# Substitutions in a minibinder against a hemerythrin domain-containing protein

The target was a hemerythrin domain-containing protein from Bacillaceae.

Target sequence: MGFFIEKITYSQLMKQAERQHIALQQLVLEISPFIAKLLQDYGTKHSELHELYFNFHQLQFELEYHMIKAETTVFPKIQLYEKTKDIGSLLITLQTICELNKESELIIDLLKELRKITNGFKPPSEVCAMYKLTYMKLEHFDKNVVEHINLEHHLLFARFVNEVA

Starting binder sequence: RRSFLAAFFRRRFRAVKDLVEEVGADDDEELRELLSEFEELMERYNRSDDDDDDDDEEDVDMLRKLLRAMLRLIRKIYRRR

Predicted structure:
Amino acid sequence: MGFFIEKITYSQLMKQAERQHIALQQLVLEISPFIAKLLQDYGTKHSELHELYFNFHQLQFELEYHMIKAETTVFPKIQLYEKTKDIGSLLITLQTICELNKESELIIDLLKELRKITNGFKPPSEVCAMYKLTYMKLEHFDKNVVEHINLEHHLLFARFVNEVA
Amino acid sequence: RRSFLAAFFRRRFRAVKDLVEEVGADDDEELRELLSEFEELMERYNRSDDDDDDDDEEDVDMLRKLLRAMLRLIRKIYRRR
């Protein structure tokens, strides 16, 4: 394992996670009108667009709720621990991380459903450029959410839990 | 169908209220107004006639927008501290 990996601080990981939160919020805002337009224009011919619309809006809520909860309830506690080595409110913090882990599992399940609905982000064969562009944006979103969950849960939270439990 | 959506929105609304308490944002007037607006619309949605599908779709869209607005306001309140 590289020397650089062992030197990444909690603050650096949280700063990267927050950058990912901003980027994901922007992607959600960008994609949402495309999904609505596809349903409006093609929903009668392509019935899967109703499922896509519902699935994406559920993803939108769960992801935003998850990101704000992590920022407001857990990141401050990890920051305090890094600065002072004080593990005040440890049980509450560990319980909240457990809740966040369950929320990330729901988000992953919604992404699996998204991949199923879009047939692996492969649009139907005779559709317009807008349809194809929307699927490309959804694939990019999927990759960024997975990357974020890996950093936040499998690196940041896992490292913290392992160190303090 | 309608009962499934109602349960979905109630569960998400509860999650938002829990976060408001955890963040300490429960005394913000704008947030209280959004919470009240959601409850009023939720009650109308639960009492709506089944044969008004267009009204249902508009109500569902507004309920989603209110949930998102509440989340954005919670983050804004937290960042101002």

All structures and effects on binding described here were computed by a prediction model, not measured in a laboratory.

## 1. L5H

The substitution L5H, in binder helix 1, scored far above the starting design and became the baseline. Histidine lay against target F54, as leucine had, and its ring may have suited that aromatic neighbour better. Elsewhere, binder R68 exchanged a salt bridge with target E64 for a hydrogen bond to target Q60.

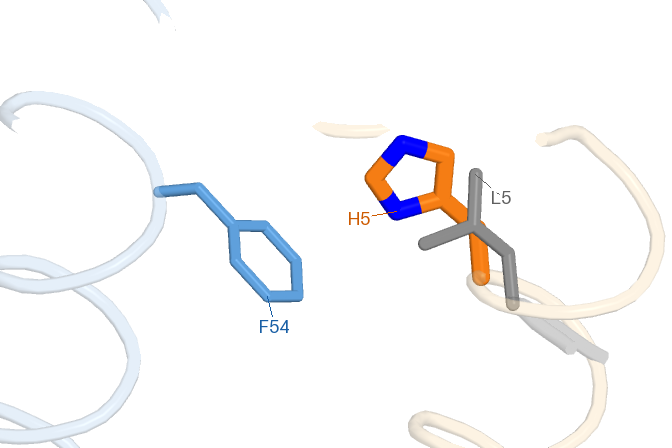
L5H beside target F54, with the old side chain in gray, the new one in orange and the target residue in blue. The close-ups each come from a single predicted structure, whose polar contacts are dashed; the text counts only contacts that most of the models share.

## 2. L67R

In helix 3, L67R ranked far worse than the baseline and was discarded. Leucine had rested on target F61, whereas the variant could not be placed reliably. A charged side chain was probably a poor match for this hydrophobic contact.

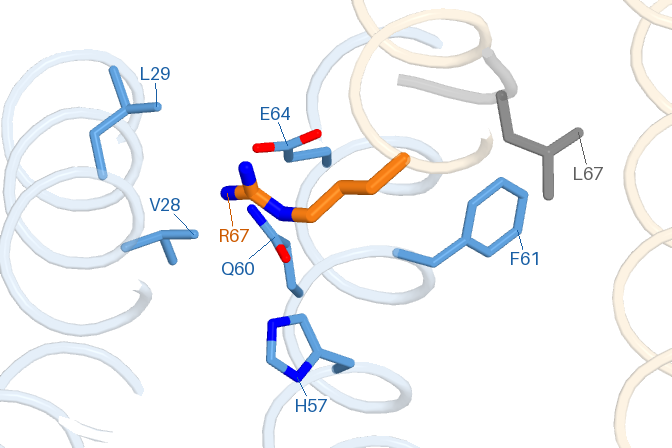
L67R overlaid on the earlier pose, near target H57, Q60, F61 and E64.

## 3. R12S

R12S, in helix 1, was predicted to diminish binding sharply and was not kept. Serine still met target F61, but the salt bridge to target E62 disappeared, as did binder R68's hydrogen bond to target Q60. In this background, those losses apparently outweighed new packing by binder F8 and L19.

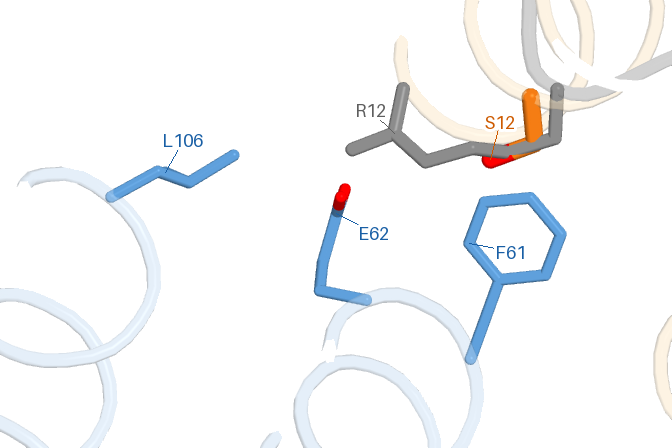
R12S with target F61, E62 and L106.

## 4. Y78F

The helix 3 substitution Y78F scored far below the baseline, so tyrosine stayed. It had leaned against target T72, and removing its hydroxyl left the binder's placement uncertain. That packing contact alone did not explain so large an effect.

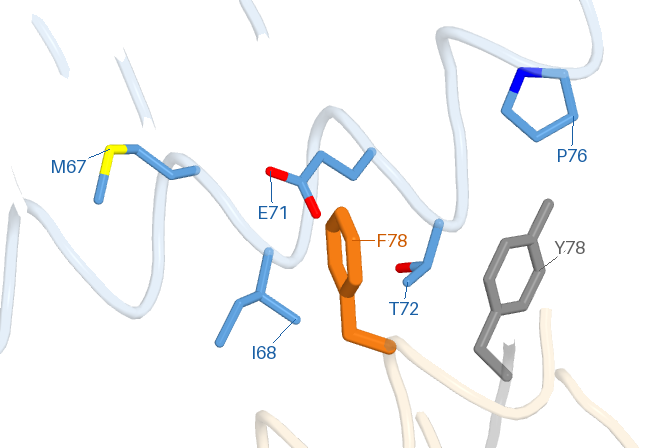
Y78F superimposed on the earlier pose, near target E71, T72 and P76.

## 5. E57Q, L71R and R79Y

Together, E57Q, L71R and R79Y in helix 3 ranked far worse and were dropped. Binder E57 had grazed target H50, binder L71 had nestled among target F61, E64, Y65 and I68, and binder R79 had paired with target E71. The variant gave no dependable binding geometry. Burying a charge or losing the salt bridge could have been responsible, but neither was tested alone.

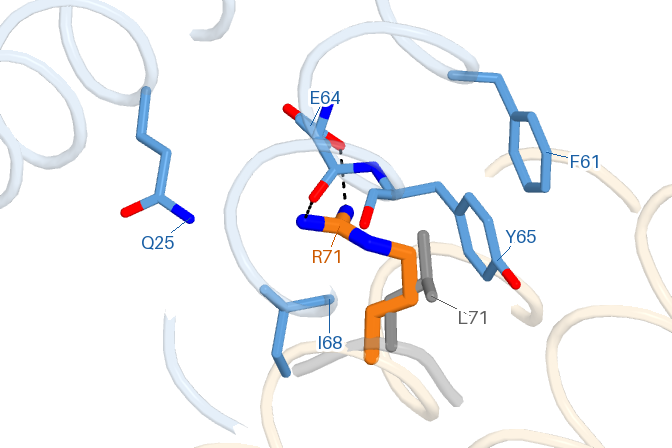
L71R among target F61, E64, Y65 and I68.

## 6. R12K

R12K, in helix 1, scored about level with the baseline and was not adopted. Lysine preserved both the contact with target F61 and the salt bridge to target E62, suggesting that either long, positive side chain could serve here.

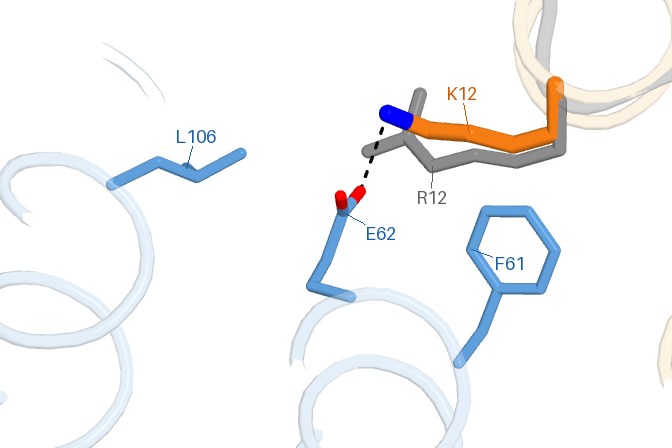
R12K with target F61, E62 and L106.

## 7. L19I

A large drop in binding was predicted for L19I in helix 1, and leucine remained. Isoleucine kept the contacts with target Y65 and K69 and added target I68, while binder R68 lost its hydrogen bond to target Q60. Branching near the backbone may have suited the helix less well, though the contacts offered no clear explanation.

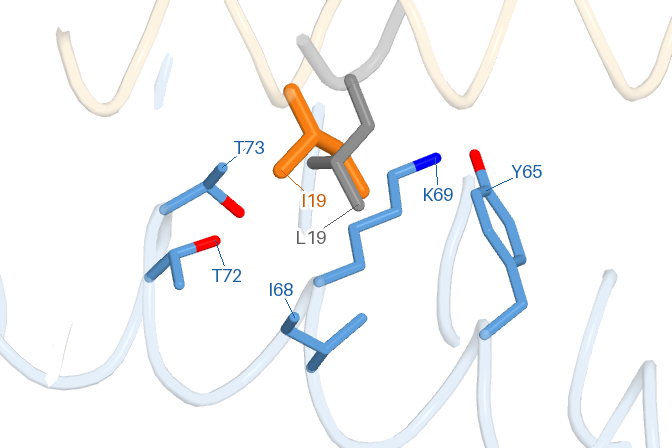
L19I beside target Y65, I68 and K69.

## 8. F8N

F8N, in helix 1, ranked better and became the baseline. Phenylalanine had pressed against target Q58, which the smaller, polar asparagine only brushed. Binder R11 replaced R12 as the salt-bridge partner of target E62, and binder R68 traded its hydrogen bond with target Q60 for a salt bridge with target E64. The benefit may have come from this rearrangement.

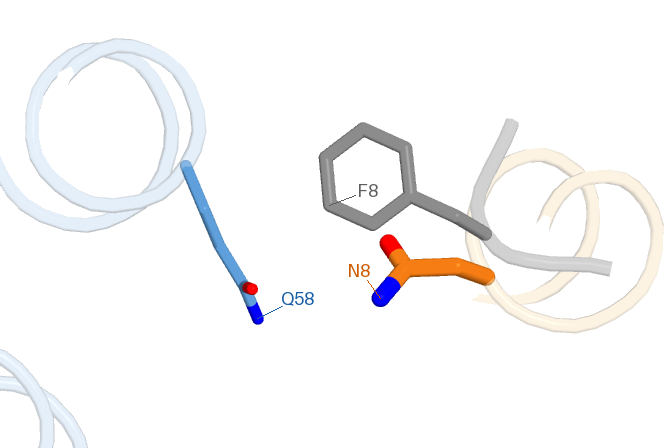
F8N next to target Q58.

## 9. R11Y, R64L and R68Y

Combining R11Y in helix 1 with R64L and R68Y in helix 3 scored below the baseline, and none was kept. Binder L64 added contact with target Y53, and binder Y68 hydrogen-bonded to target H57. However, binder positions 11 and 68 lost their salt bridges to target E62 and E64, although binder R72 took over the latter. Removing so much positive charge near these glutamates may have been costly.

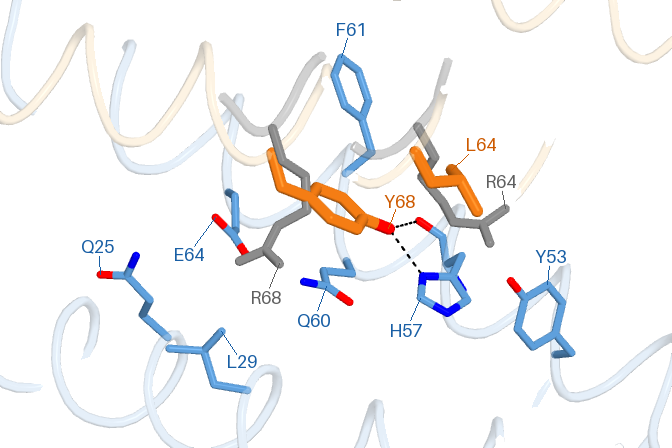
R68Y and R64L near target Y53, H57, Q60 and F61.

## 10. M70S

M70S, in helix 3, ranked far worse and was rejected. Methionine had made no lasting contact with the target, yet the variant could not be positioned with confidence. It may have supported the binder's own fold in a way that small, polar serine could not.

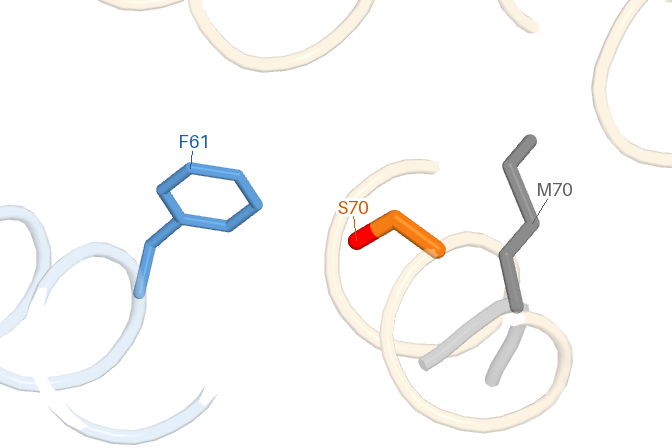
M70S overlaid on the earlier pose, with target F61.

## 11. Y78L

With Y78L in helix 3, the ranking hardly moved, and the baseline stood. Leucine met target T72 as tyrosine had, and binder I74 gained contact with target I68. An aromatic ring therefore seemed dispensable in this background.

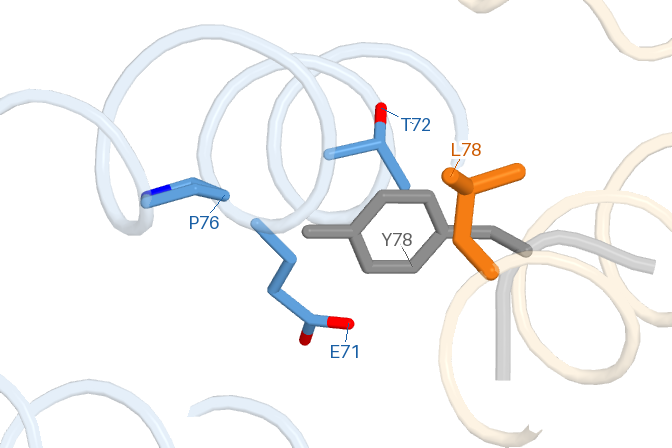
Y78L beside target E71, T72 and P76.

## 12. R64Y, L71Y and R72Q

The helix 3 substitutions R64Y, L71Y and R72Q scored on a par with the baseline and were not carried forward. Binder Y64 spread across target Y53, H57 and F61 and hydrogen-bonded to target Q58. Binder Y71 kept leucine's neighbours, and binder Q72 reached target L29. Losses may have offset these gains, since binder V16 left target F61 and binder R68 lost its salt bridge to target E64.

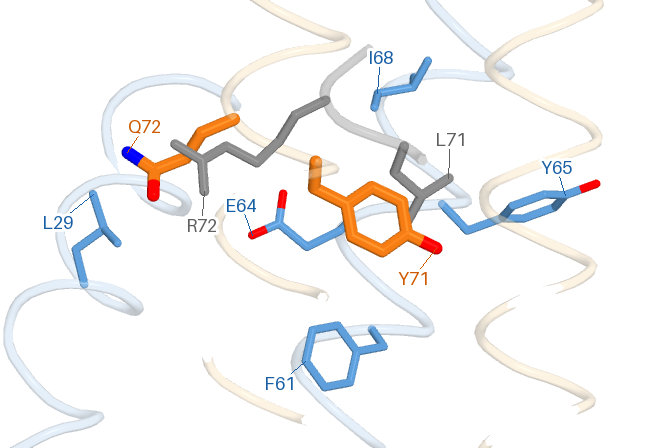
L71Y and R72Q with target L29, F61, E64, Y65 and I68.

## 13. R75S

R75S, in helix 3, was predicted to diminish binding, so arginine was retained. Serine still touched target I68 but could not form the salt bridge to target E71, which probably accounted for the decline.

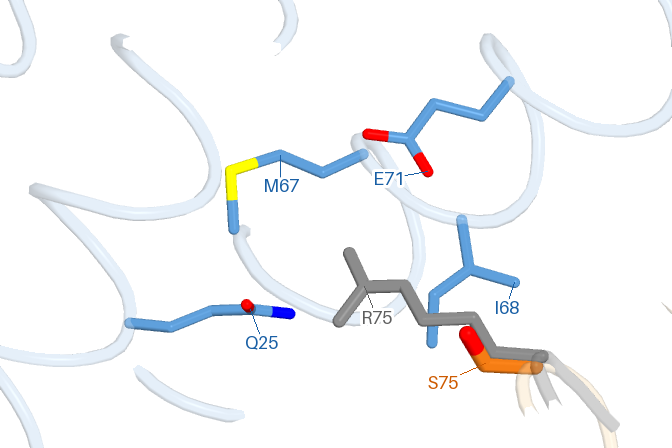
R75S near target M67, I68 and E71.

## 14. E22I

In helix 1, E22I scored below the baseline and was set aside. Glutamate had lain against target T73, whereas isoleucine scarcely reached it. A branched, nonpolar side chain may have fitted poorly beside this polar residue.

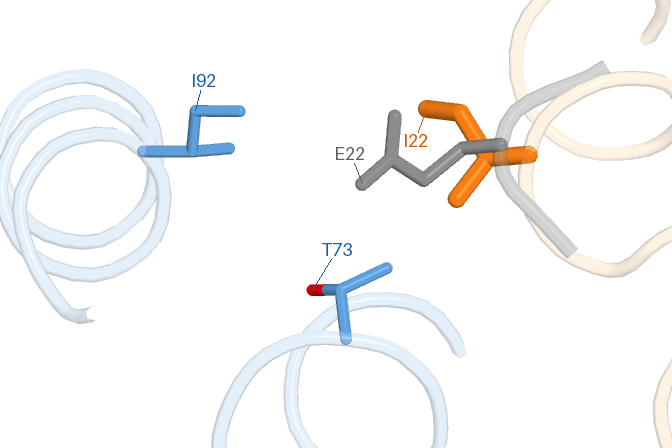
E22I with target T73 and I92.

## 15. R12S, A25V and R64F

R12S in helix 1, A25V in a loop and R64F in helix 3 were together predicted to boost binding, and all entered the baseline. Binder F64 kept arginine's contact with target H57 and extended to target F54 and Q58. Binder S12 stayed against target F61 and hydrogen-bonded to target Q58, while binder position 25 still had no persistent target contact. Binder N8 and F9 also closed onto target F54, and binder E57 hydrogen-bonded to target H50, though binder R68 lost its salt bridge.

No single substitution could be credited. Serine may have been tolerated here, unlike in step 3, because binder R12 had already given up its salt bridge to target E62.

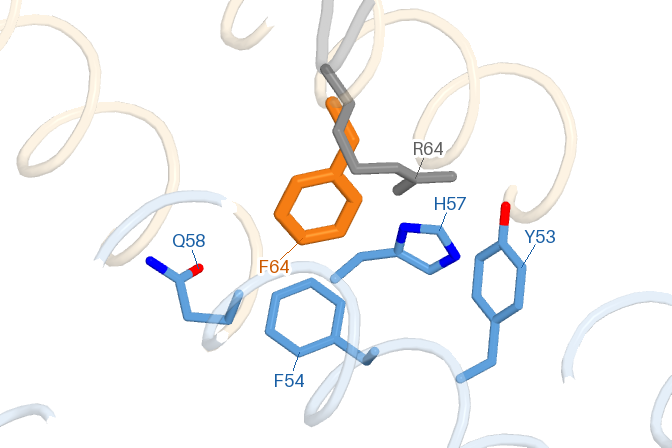
R64F among target Y53, F54, H57 and Q58.

## 16. Y78F

Repeated on the new baseline, Y78F in helix 3 ranked about the same and was not adopted. Phenylalanine maintained the contact with target T72, while binder L71 lost touch with target I68. The contrast with step 4 suggested that the cost of removing the hydroxyl depended on the rest of the binder.

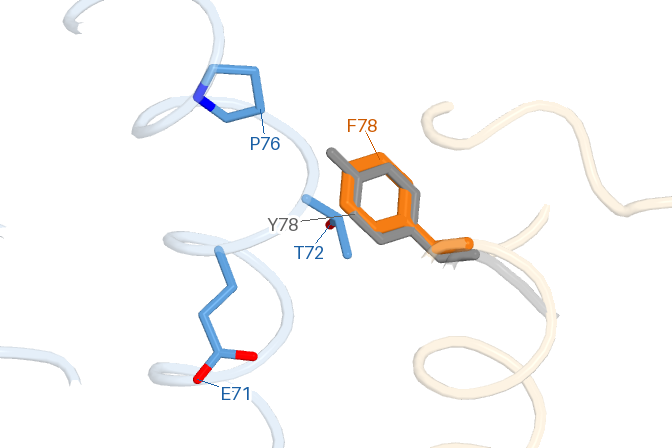
Y78F beside target E71, T72 and P76.

## The resulting design and what the target favored

The best design came from step 15 and carried L5H, F8N, R12S, A25V and R64F. It ranked far better than the start, with a confidently predicted interface.

Final binder sequence: RRSFHAANFRRSFRAVKDLVEEVGVDDDEELRELLSEFEELMERYNRSDDDDDDDDEEDVDMLFKLLRAMLRLIRKIYRRR

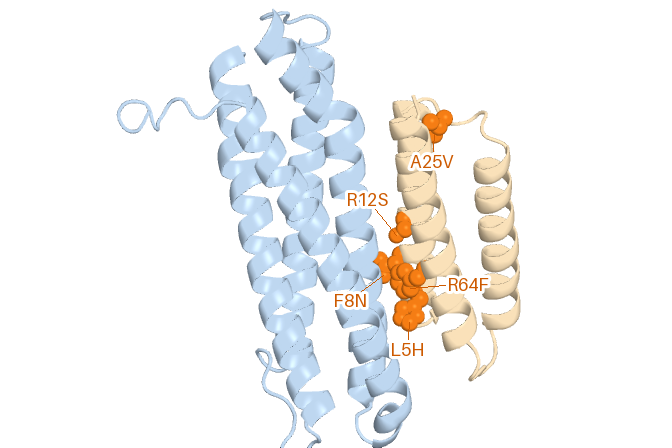
The whole final complex, with the target in pale blue, the binder in pale orange and side chains that differ from the start as orange spheres.

The predictions favored a hydrophobic centre formed by binder helices 1 and 3, with A15, V16, L19, L67 and L71 covering target F61, Y65 and I68. Nearby, they favored histidine at binder position 5 and asparagine at 8, which joined binder F9 and F64 around target F54. Phenylalanine at 64 and serine at 12 were favored only as part of a combination.

Around that centre, the preferred design matched target glutamates with arginines: binder R75 and R79 with target E71, and binder R72 with target E64. Glutamate was preferred to isoleucine at binder position 22. Position 78 accepted tyrosine, leucine or phenylalanine against target T72, depending on the background.

The predictions argued against arginine at binder position 67, isoleucine at 19, and serine at 70 or 75. They also disfavored shortening binder R12 while it held the salt bridge to target E62, so a substitution rejected on one baseline could merit another test after its neighbours changed.